Minibinder design against isopentenyl phosphate kinase

The target is isopentenyl phosphate kinase from Mucorineae, possibly a single domain of it: MSKIVIVKLGGAAITNKKSICEFAPESELSALLDQVAIAYEILKGAGHQLILVHGAGSFGHPQAVKYNLKSGWSSIRDRTYSLKGYAHIRSCLQILSQRIVSELERRDVPALTMSPIDYTETINCEETPTGEFLAMAARATRYLSLGFVPVLHGDAVLDQIRGCTILSGDIIMYQLTRLLPEVRRCVFITDVCGIYKCDPKVNAENNELIQHIKVGNIVEEELTNQQNDKMTVADVTGGMQGKVKWAKRMVSHSQHSLDAVICRWGTDDALDIMTLKAKLAPNARMTIFTKDSNLLNR

The starting design is a 77-residue minibinder: GIIFVSPNYDPSLMDEDYIYIYPDYDNDDVPDLYYYDFETGEWVEVDYNDDDFYAEVADAYVEALESEGGLDAYLLN

Co-folded model of the target and the binder:
């Protein structure tokens, strides 16, 4: 059966998030994109397909903050400043996306940018119904059927409530899992190996990686999410709460065997995960989210 | 002034005359900005509807990113 793997190239993996419009070091970016090209060839050889999503990173963060684009312009009297900021962030994101696509093309990966602004208009960001993503899913399906690799990204989009907002790559991945039943794995490529009990950047000695998180069904996860809105997420550390939320949602809402994985760029484990390697090592350094009780069934 | 810190920065080192901002980069597409509320001892998301305060934080954030060494040169741990 043909499967789709969605790989999200985190903003920290492809950019310097503590600067403005700065790529990650060339050697690191090149190593990551080499792995993606290898994963593409392995997936293609196995009859599987690849979708890429990349973060905005330093090509979006400064403009989103400077112009308050997440909150949009519907509540402001004079939106001239915001409109210029909107055009500016789009120019920056096009530079980032073009670099990713051109580097993949040089590696013989037939990657095509699909900028979300061209396929969806949101309705108060995260509250946007799945139906608003149908055009995006249809175009991705068409590209996949022709043998292309669609490359989506976090984007500044028009929003029916706010005027504009920032549509995150995590939301895009989630919505594609709702609309494309062939998606069987979502991979978050980040700068850490996964979810740790403590922040590994602050307490390296307490470096316990949580390898597997069991995800409940839709009812159990909705009840847990309501409780967590009022309770600290004690089992999530290192500022990964957003990725955990979306990883759990995509796994719990899938009607198929879907797993989500958080892993570190440039590792052998990341390549194994992206290529759907049949058996992962018991000590693989990653965090996998599944409905299964243990990893031996994967 | 405005001081940028990591989320684990020790609050006992803070001076109430400054505004402490924690930029949360978990979201790859837009950072969430939090300020430390000395009355509650909690991190509170910067209110985007508070035009003057948000603008001050945003200006400081962009200025730090534009400086030599980027945000790392200004971020306290």
């Amino acid at each position: 059966m043909s499967k789709i793997v969605i790989v999200k190239l985190g903003g920290a993996a492809i950019t310097n998030k503590k600067s403005i419009c700065e790529f990650a070091p060339e050697s690191e970016l090149s190593a990551l994109l080499d792995q993606v090209a290898i994963a593409y060839e392995i997936l293609k050889g196995a009859g599987h397909q690849l979708i890429l999503v990349h973060g905005a990173g330093s090509f979006g963060h400064p403009q989103a903050v400077k112009y308050n684009l997440k909150s949009g312009w519907s509540s402001i009297r004079d939106r001239t400043y915001s409109l210029k900021g909107y055009a500016h962030i789009r120019s920056c994101l096009q530079i980032l996306s073009q670099r990713i696509v051109s580097e993949l093309e040089r590696r013989d990966v037939p990657a095509l940018t699909m900028s979300p602004i061209d396929y969806t208009e949101t309705i108060n960001c995260e509250e946007t119904p799945t139906g608003e993503f149908l055009a995006m899913a249809a175009r991705a399906t068409r590209y996949l059927s022709l043998g292309f690799v669609p490359v989506l990204h976090g984007d500044a989009v028009l929003d029916q409530i706010r005027g504009c907002t920032i549509l995150s790559g995590d939301i895009i991945m989630y919505q594609l899992t709702r609309l494309l039943p062939e998606v069987r794995r979502c991979v978050f490529i980040t700068d850490v190996c996964g979810i740790y009990k403590c922040d590994p950047k602050v307490n390296a000695e307490n470096n316990e990686l949580i390898q597997h998180i069991k995800v409940g069904n839709i009812v159990e996860e909705e009840l847990t999410n309501q409780q967590n809105d009022k309770m600290t997420v004690a089992d999530v550390t290192g500022g990964m709460q957003g990725k955990v939320k979306w990883a759990k949602r995509m796994v719990s809402h899938s009607q198929h065997s879907l797993d989500a994985v958080i892993c570190r760029w440039g590792t052998d484990d990341a390549l194994d995960i992206m290529t759907l390697k049949a058996k992962l090592a018991p000590n693989a350094r990653m965090t996998i989210f599944t409905k299964d009780s243990n990893l031996l069934n994967r | 002034g405005i001081i940028f810190v990591s989320p684990n920065y020790d609050p006992s080192l803070m001076d109430e005359d400054y505004i402490y901002i924690y930029p949360d980069y978990d979201n790859d597409d837009v950072p969430d900005l939090y300020y430390y509320d000395f009355e509650t001892g909690e991190w509170v998301e910067v209110d985007y509807n508070d035009d003057d305060f948000y603008a001050e934080v945003a200006d400081a954030y962009v200025e730090a990113l534009e400086s030599e060494g980027g945000l790392d040169a200004y971020l306290l741990n």

The site centres on a glycine-rich pocket of the target, bordered by Lys8, Lys17 and Lys243. A binder loop spanning residues 25 to 31 reaches into it with Asp26, Asp28 and Asp29. Alongside, the binder's first helix lies against target residues 18 to 20 and the target helix carrying His61, Pro62 and Val65. All structures and outcomes here come from computed models of the complex, not from measurements.

Trial 1 makes the binder swap Val30Tyr, which scores above the starting design. This loop position keeps its backbone hydrogen bond to target His61 and its contacts with target Ala64, Lys70 and Ile166. The larger ring also reaches target Val65, and that extra coverage probably explains the gain. This becomes the working design.

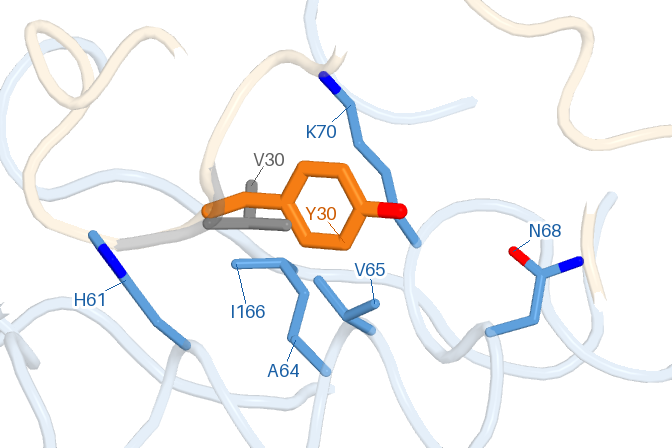
Val30Tyr is shown near target Ala64, Val65, Lys70 and Ile166, with the old side chain gray, the new one orange and target residues blue. In every panel, a dashed line is a polar contact in that particular model; some don't hold up in repeat predictions, and the text doesn't count them.

In trial 2, Leu65Phe underperforms the working design in silico. From the binder helix, both side chains touch target Lys18, Ser19, Ile20 and Pro62, but binder Leu71 loses its packing and backbone hydrogen bond with target Lys18. The ring may be too bulky to fit without displacing that nearby loop, and leucine stays.

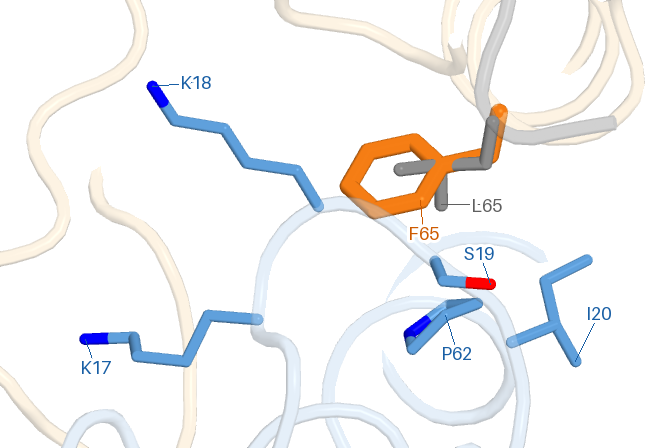
Leu65Phe is shown beside target Lys18, Ser19, Ile20 and Pro62.

Trial 3, Ser6Thr, scores about level with the working design. Neither side chain has a steady target contact from this loop. A new contact between binder Asp28 and target Gly55 brings no evident benefit, and the swap is not kept.

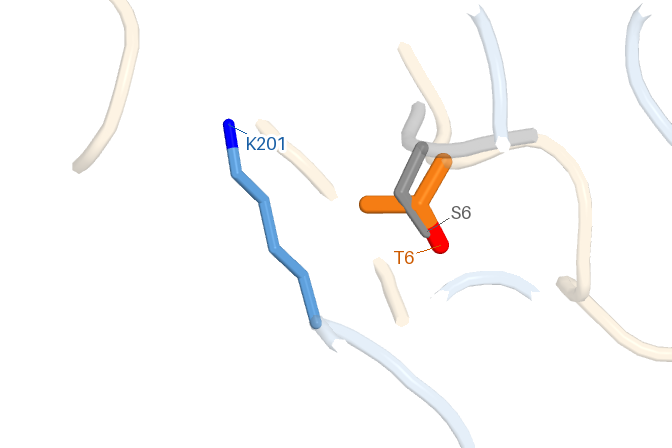
Ser6Thr is shown with target Lys201.

For Asn27Asp in trial 4, the predicted effect is roughly neutral. Either residue bonds to target His61 through its backbone, so the added charge apparently finds no partner, even near a lysine-rich pocket. Asparagine remains.

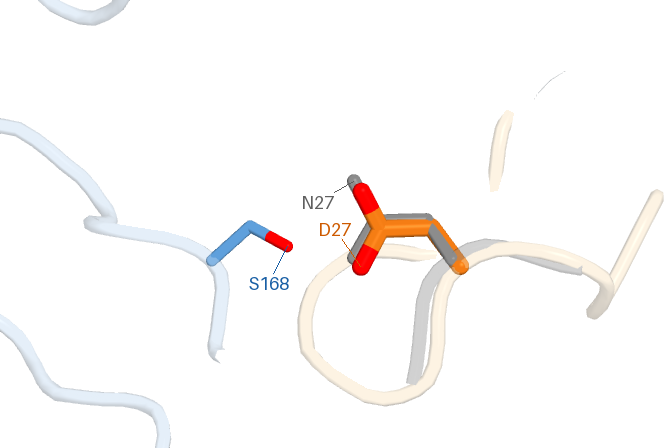
Asn27Asp is shown with target Ser168.

Trial 5, Asp28Ala, is expected to give a much weaker binder. The aspartate forms salt bridges with target Lys8, Lys17 and Lys243 and a hydrogen bond to the backbone of target Gly11. Lysines and glycine backbones commonly cradle phosphate, and the carboxylate may be filling a similar role. Alanine retains only backbone bonds to target Gly57 and His61, while binder Asp26 loses its contacts with target Gly239, Met240 and Gly242. The swap is dropped.

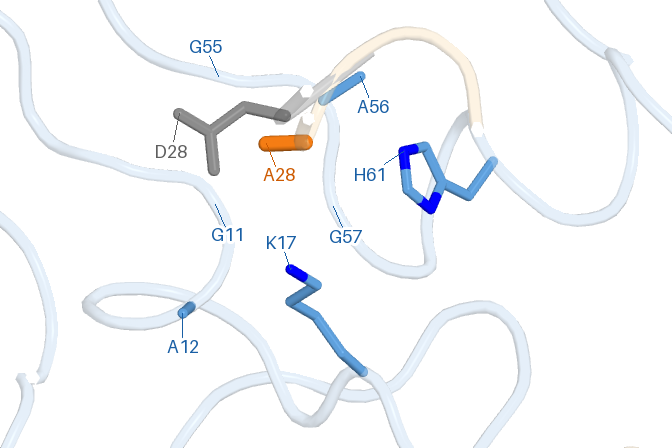
Asp28Ala is shown among target Gly11, Lys17, Ala56, Gly57 and His61.

With Asp26Tyr, trial 6 scores below the working design. Tyrosine still lies against target Gly239 and Met240, but gives up the salt bridge to target Lys243 and the hydrogen bond to the backbone of target Gly242. Those polar losses seem to outweigh new bonds elsewhere to target Lys17 and Lys70, and the swap is set aside.

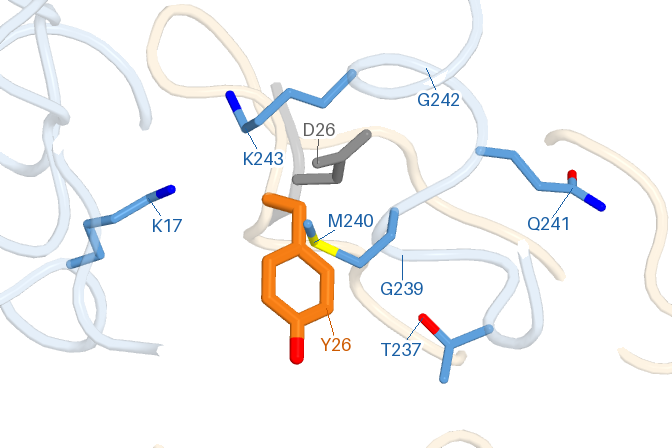
Asp26Tyr is shown near target Gly239, Met240, Gly242 and Lys243.

Trial 7 combines Asn8Trp/Asp29His, and the predicted effect is strongly negative. In its loop, Trp8 turns a marginal contact into packing against target Asp199, Pro200, Lys201 and Gly238. His29 touches target Ile166 and Ser168 but lacks the aspartate's hydrogen bonds to the backbones of target Ala56 and Gly169. Binder Asp28 also loses its hold on target Gly10 and Gly11. Disruption in the pocket is a plausible cause, though this trial cannot separate the swaps. Neither is kept.

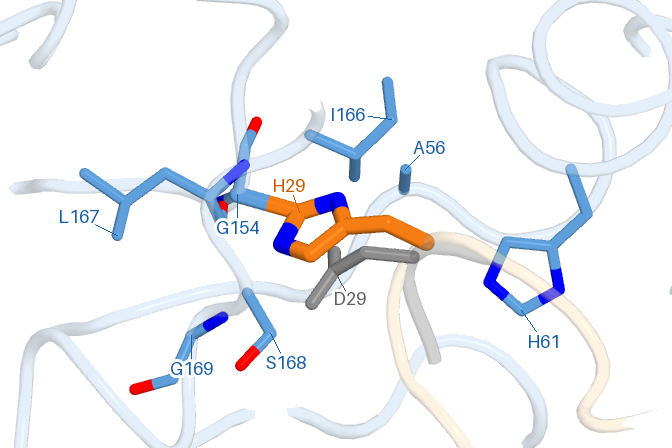
Asp29His is shown among target Ala56, His61, Ile166, Ser168 and Gly169.

Asn27Leu/Leu65Val, in trial 8, underperforms in silico. Leu27 meets target Met240, and its backbone bond moves from target His61 to Lys243. The shorter binder Val65 no longer reaches target Lys18 or Ile20. The binder also shifts on the target, with its Asp29 taking over the salt bridge to target Lys8 from Asp28. Either swap could be responsible, and both are dropped.

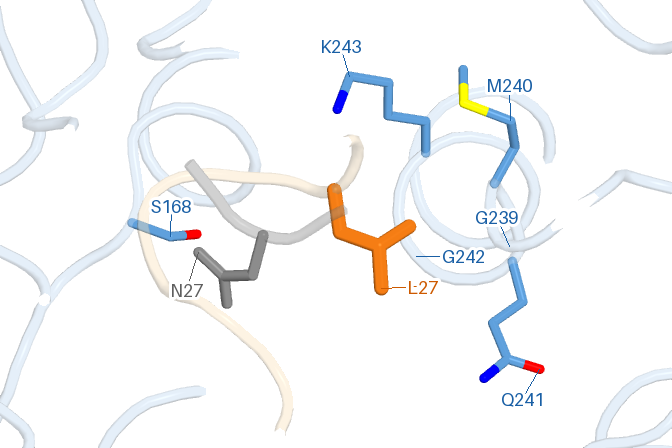
Asn27Leu is shown near target Ser168, Met240 and Lys243.

Trial 9, Tyr61Ile/Leu65Phe, scores far below the working design. Both helix positions keep their partners: target Val65 for Ile61, and target Lys18, Ser19, Ile20 and Pro62 for Phe65. The contacts therefore do not explain the drop. Leu65Phe alone costs less, which suggests that replacing Tyr61 adds to the damage. The working design is unchanged.

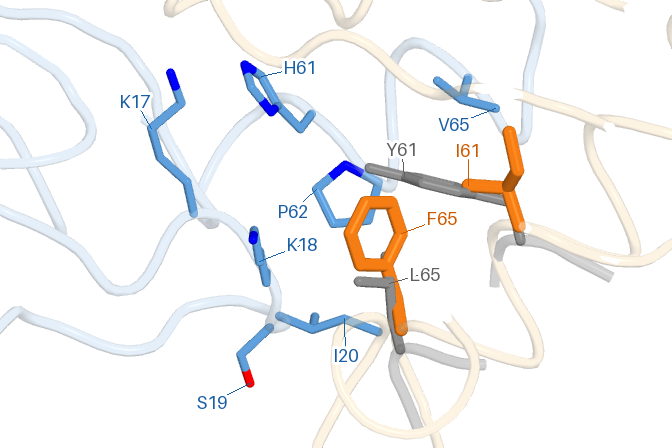
Tyr61Ile/Leu65Phe is shown against target Lys18, Ile20, His61, Pro62 and Val65.

In trial 10, Asp29Leu has a large negative predicted effect. Leucine keeps the backbone bond to target His61 but loses the hydrogen bonds to target Ala56 and Gly169, along with the close fit against target Ala56, Gly154 and Ser168. Taken with trial 7, this suggests that the backbone-lined space needs a compact hydrogen-bond acceptor. Aspartate stays.

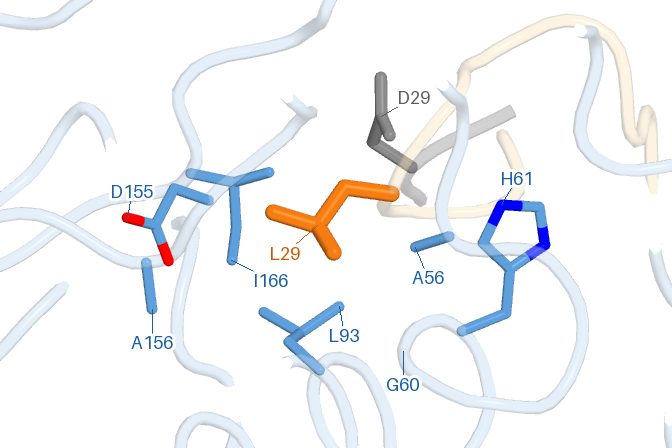
Asp29Leu is shown among target Ala56, Gly60, His61 and Ile166.

Trial 11 introduces Asp28Thr and is expected to yield a weaker binder. Threonine only grazes target His61, Ser168 and Asp170, and the lysine salt bridges are gone. The penalty is milder than with alanine, but a neutral hydroxyl appears unable to replace the charge. The swap is not kept.

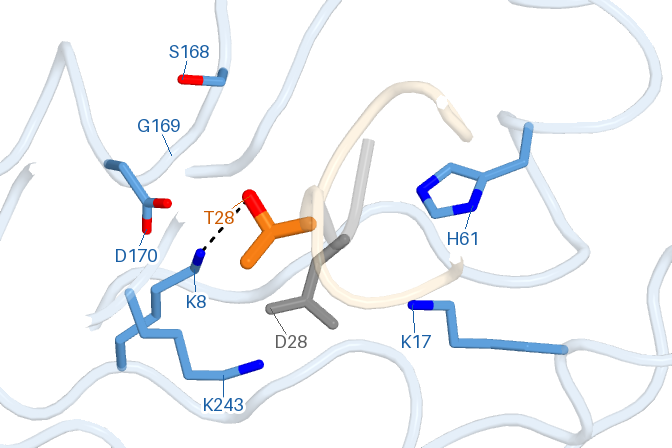
Asp28Thr is shown with target Lys8, Lys17, His61, Asp170 and Lys243.

Pro31Val, in trial 12, outperforms the working design in silico. Valine stays against target His61 but loses proline's contact with target Val65. The backbones of binder residues 27 to 29 release target His61, binder Asn27 bonds to target Lys17 instead, and binder Tyr61 now touches and hydrogen-bonds to that histidine. Removing proline's rigid ring may let the loop settle into a more favorable arrangement. The swap joins Val30Tyr in the working design.

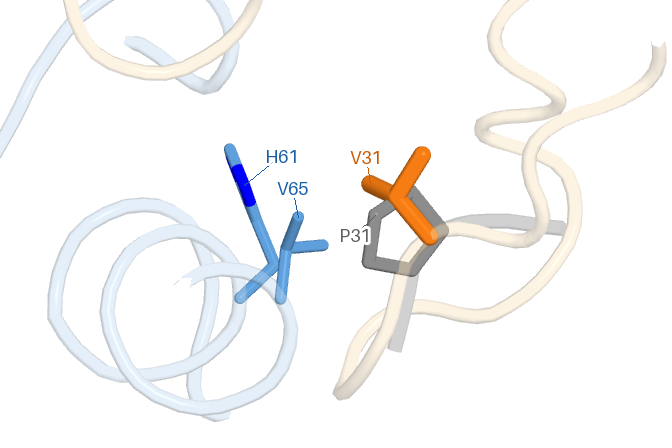
Pro31Val is shown beside target His61 and Val65.

Trial 13 pairs Asp26Gln/Tyr48Ala, and the predicted effect is positive. By this stage binder Asp26 has no salt bridge to target Lys243, so its charge may be dispensable. Glutamine loses contact with target Met240 but keeps the bond to the backbone of target Gly242 and adds one to that of Gln241. In another loop, Ala48 trades tyrosine's contact with target Ser71 for a backbone bond to target Asn68. Neither swap can be credited alone, and both are carried forward.

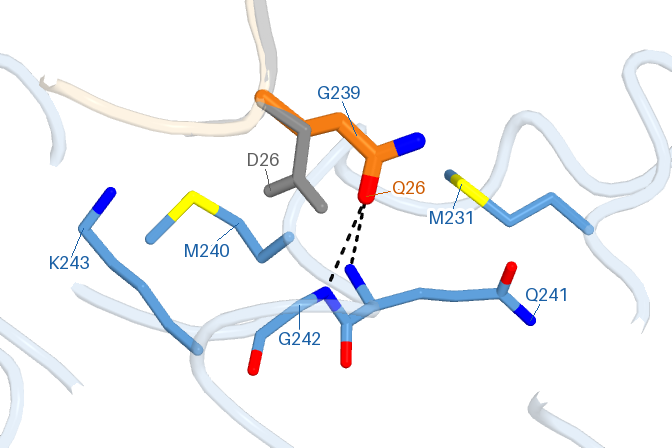
Asp26Gln is shown near target Gly239, Gln241, Gly242 and Lys243.

In trial 14, Asp24Val scores below the working design. The aspartate, on the strand just before the pocket loop, only brushes target Met231, and valine has no steady contact. The cost looks indirect: binder Tyr22 loses target Val233, binder Tyr25 loses its backbone bond to target Lys17, and binder Gln26 leaves target Gly239. Asp24 may help position the loop, and it stays.

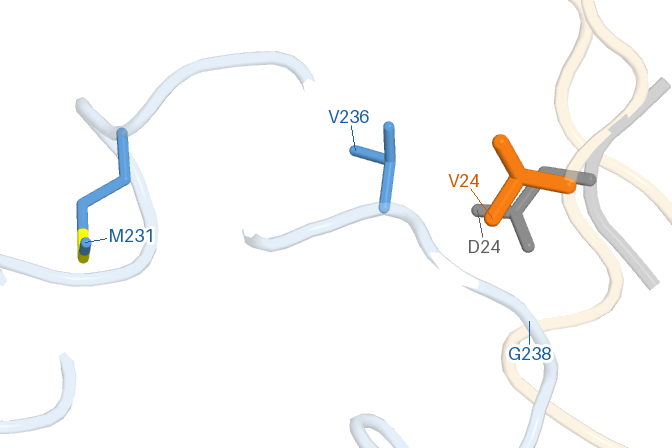
Asp24Val is shown with target Met231, Val236 and Gly238.

Trial 15, Tyr61Thr, is expected to make a weaker binder. Threonine still touches target Val65 from the helix, but lacks tyrosine's hydrogen bond and packing with target His61. Its hydroxyl probably sits too close to the backbone to span the gap. Tyrosine is retained.

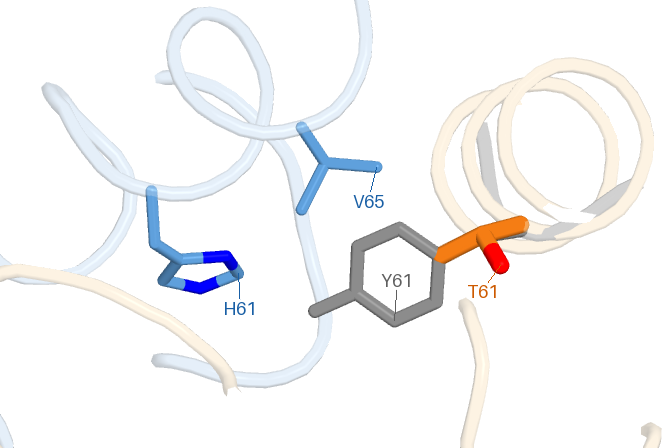
Tyr61Thr is shown beside target His61 and Val65.

With Ala48Ile, trial 16 underperforms in silico. Isoleucine touches target Ser71, as tyrosine does at this position, while the backbone bond to target Asn68 disappears. That bond may be worth more than the side-chain contact, and alanine stays.

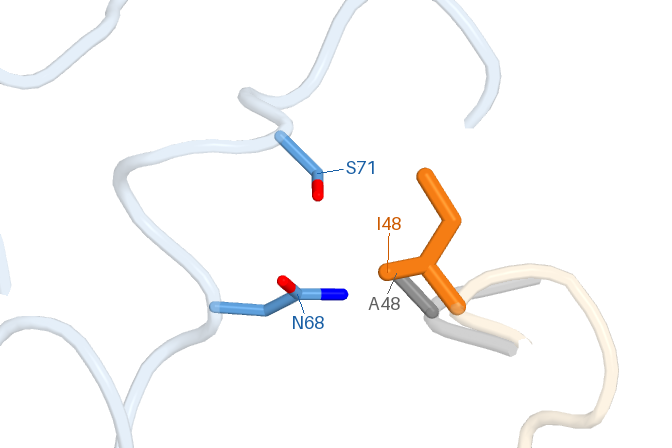
Ala48Ile is shown near target Asn68 and Ser71.

The best design overall comes from trial 13 and carries Asp26Gln/Val30Tyr/Pro31Val/Tyr48Ala. It scores far above the start, and its interface is predicted with confidence.

Its sequence is: GIIFVSPNYDPSLMDEDYIYIYPDYQNDDYVDLYYYDFETGEWVEVDANDDDFYAEVADAYVEALESEGGLDAYLLN

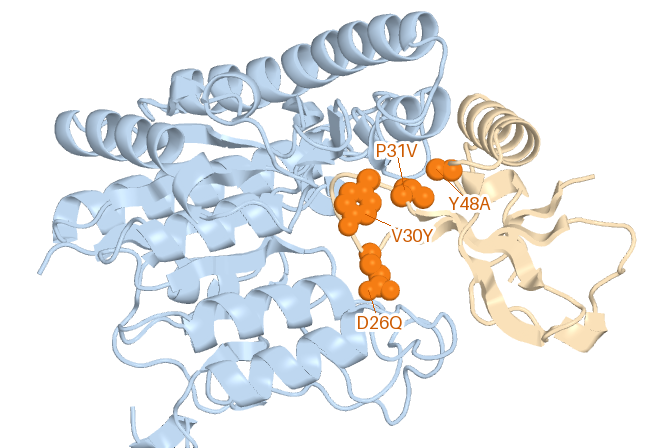
The whole final complex is shown with the target pale blue, the binder pale orange and the side chains that differ from the start as orange spheres.

The predictions favor a binder anchored by Asp28 and Asp29, the first pairing with the target's lysines and the second accepting hydrogen bonds from its backbone. Around this anchor, they favor tyrosine at binder position 30 for wider coverage, valine over proline at 31, and a polar side chain at 26 that can bond to the backbone of target Gly242. Glutamine there is supported only together with alanine at 48. On the binder helix, Tyr61 supplies the reach to target His61, and Leu65 suits the patch around target Ile20 and Pro62. The models argue against replacing either anchoring aspartate, putting an aromatic ring at binder position 26 or 65, shortening Tyr61, or placing a branched hydrophobic residue at 24 or 48.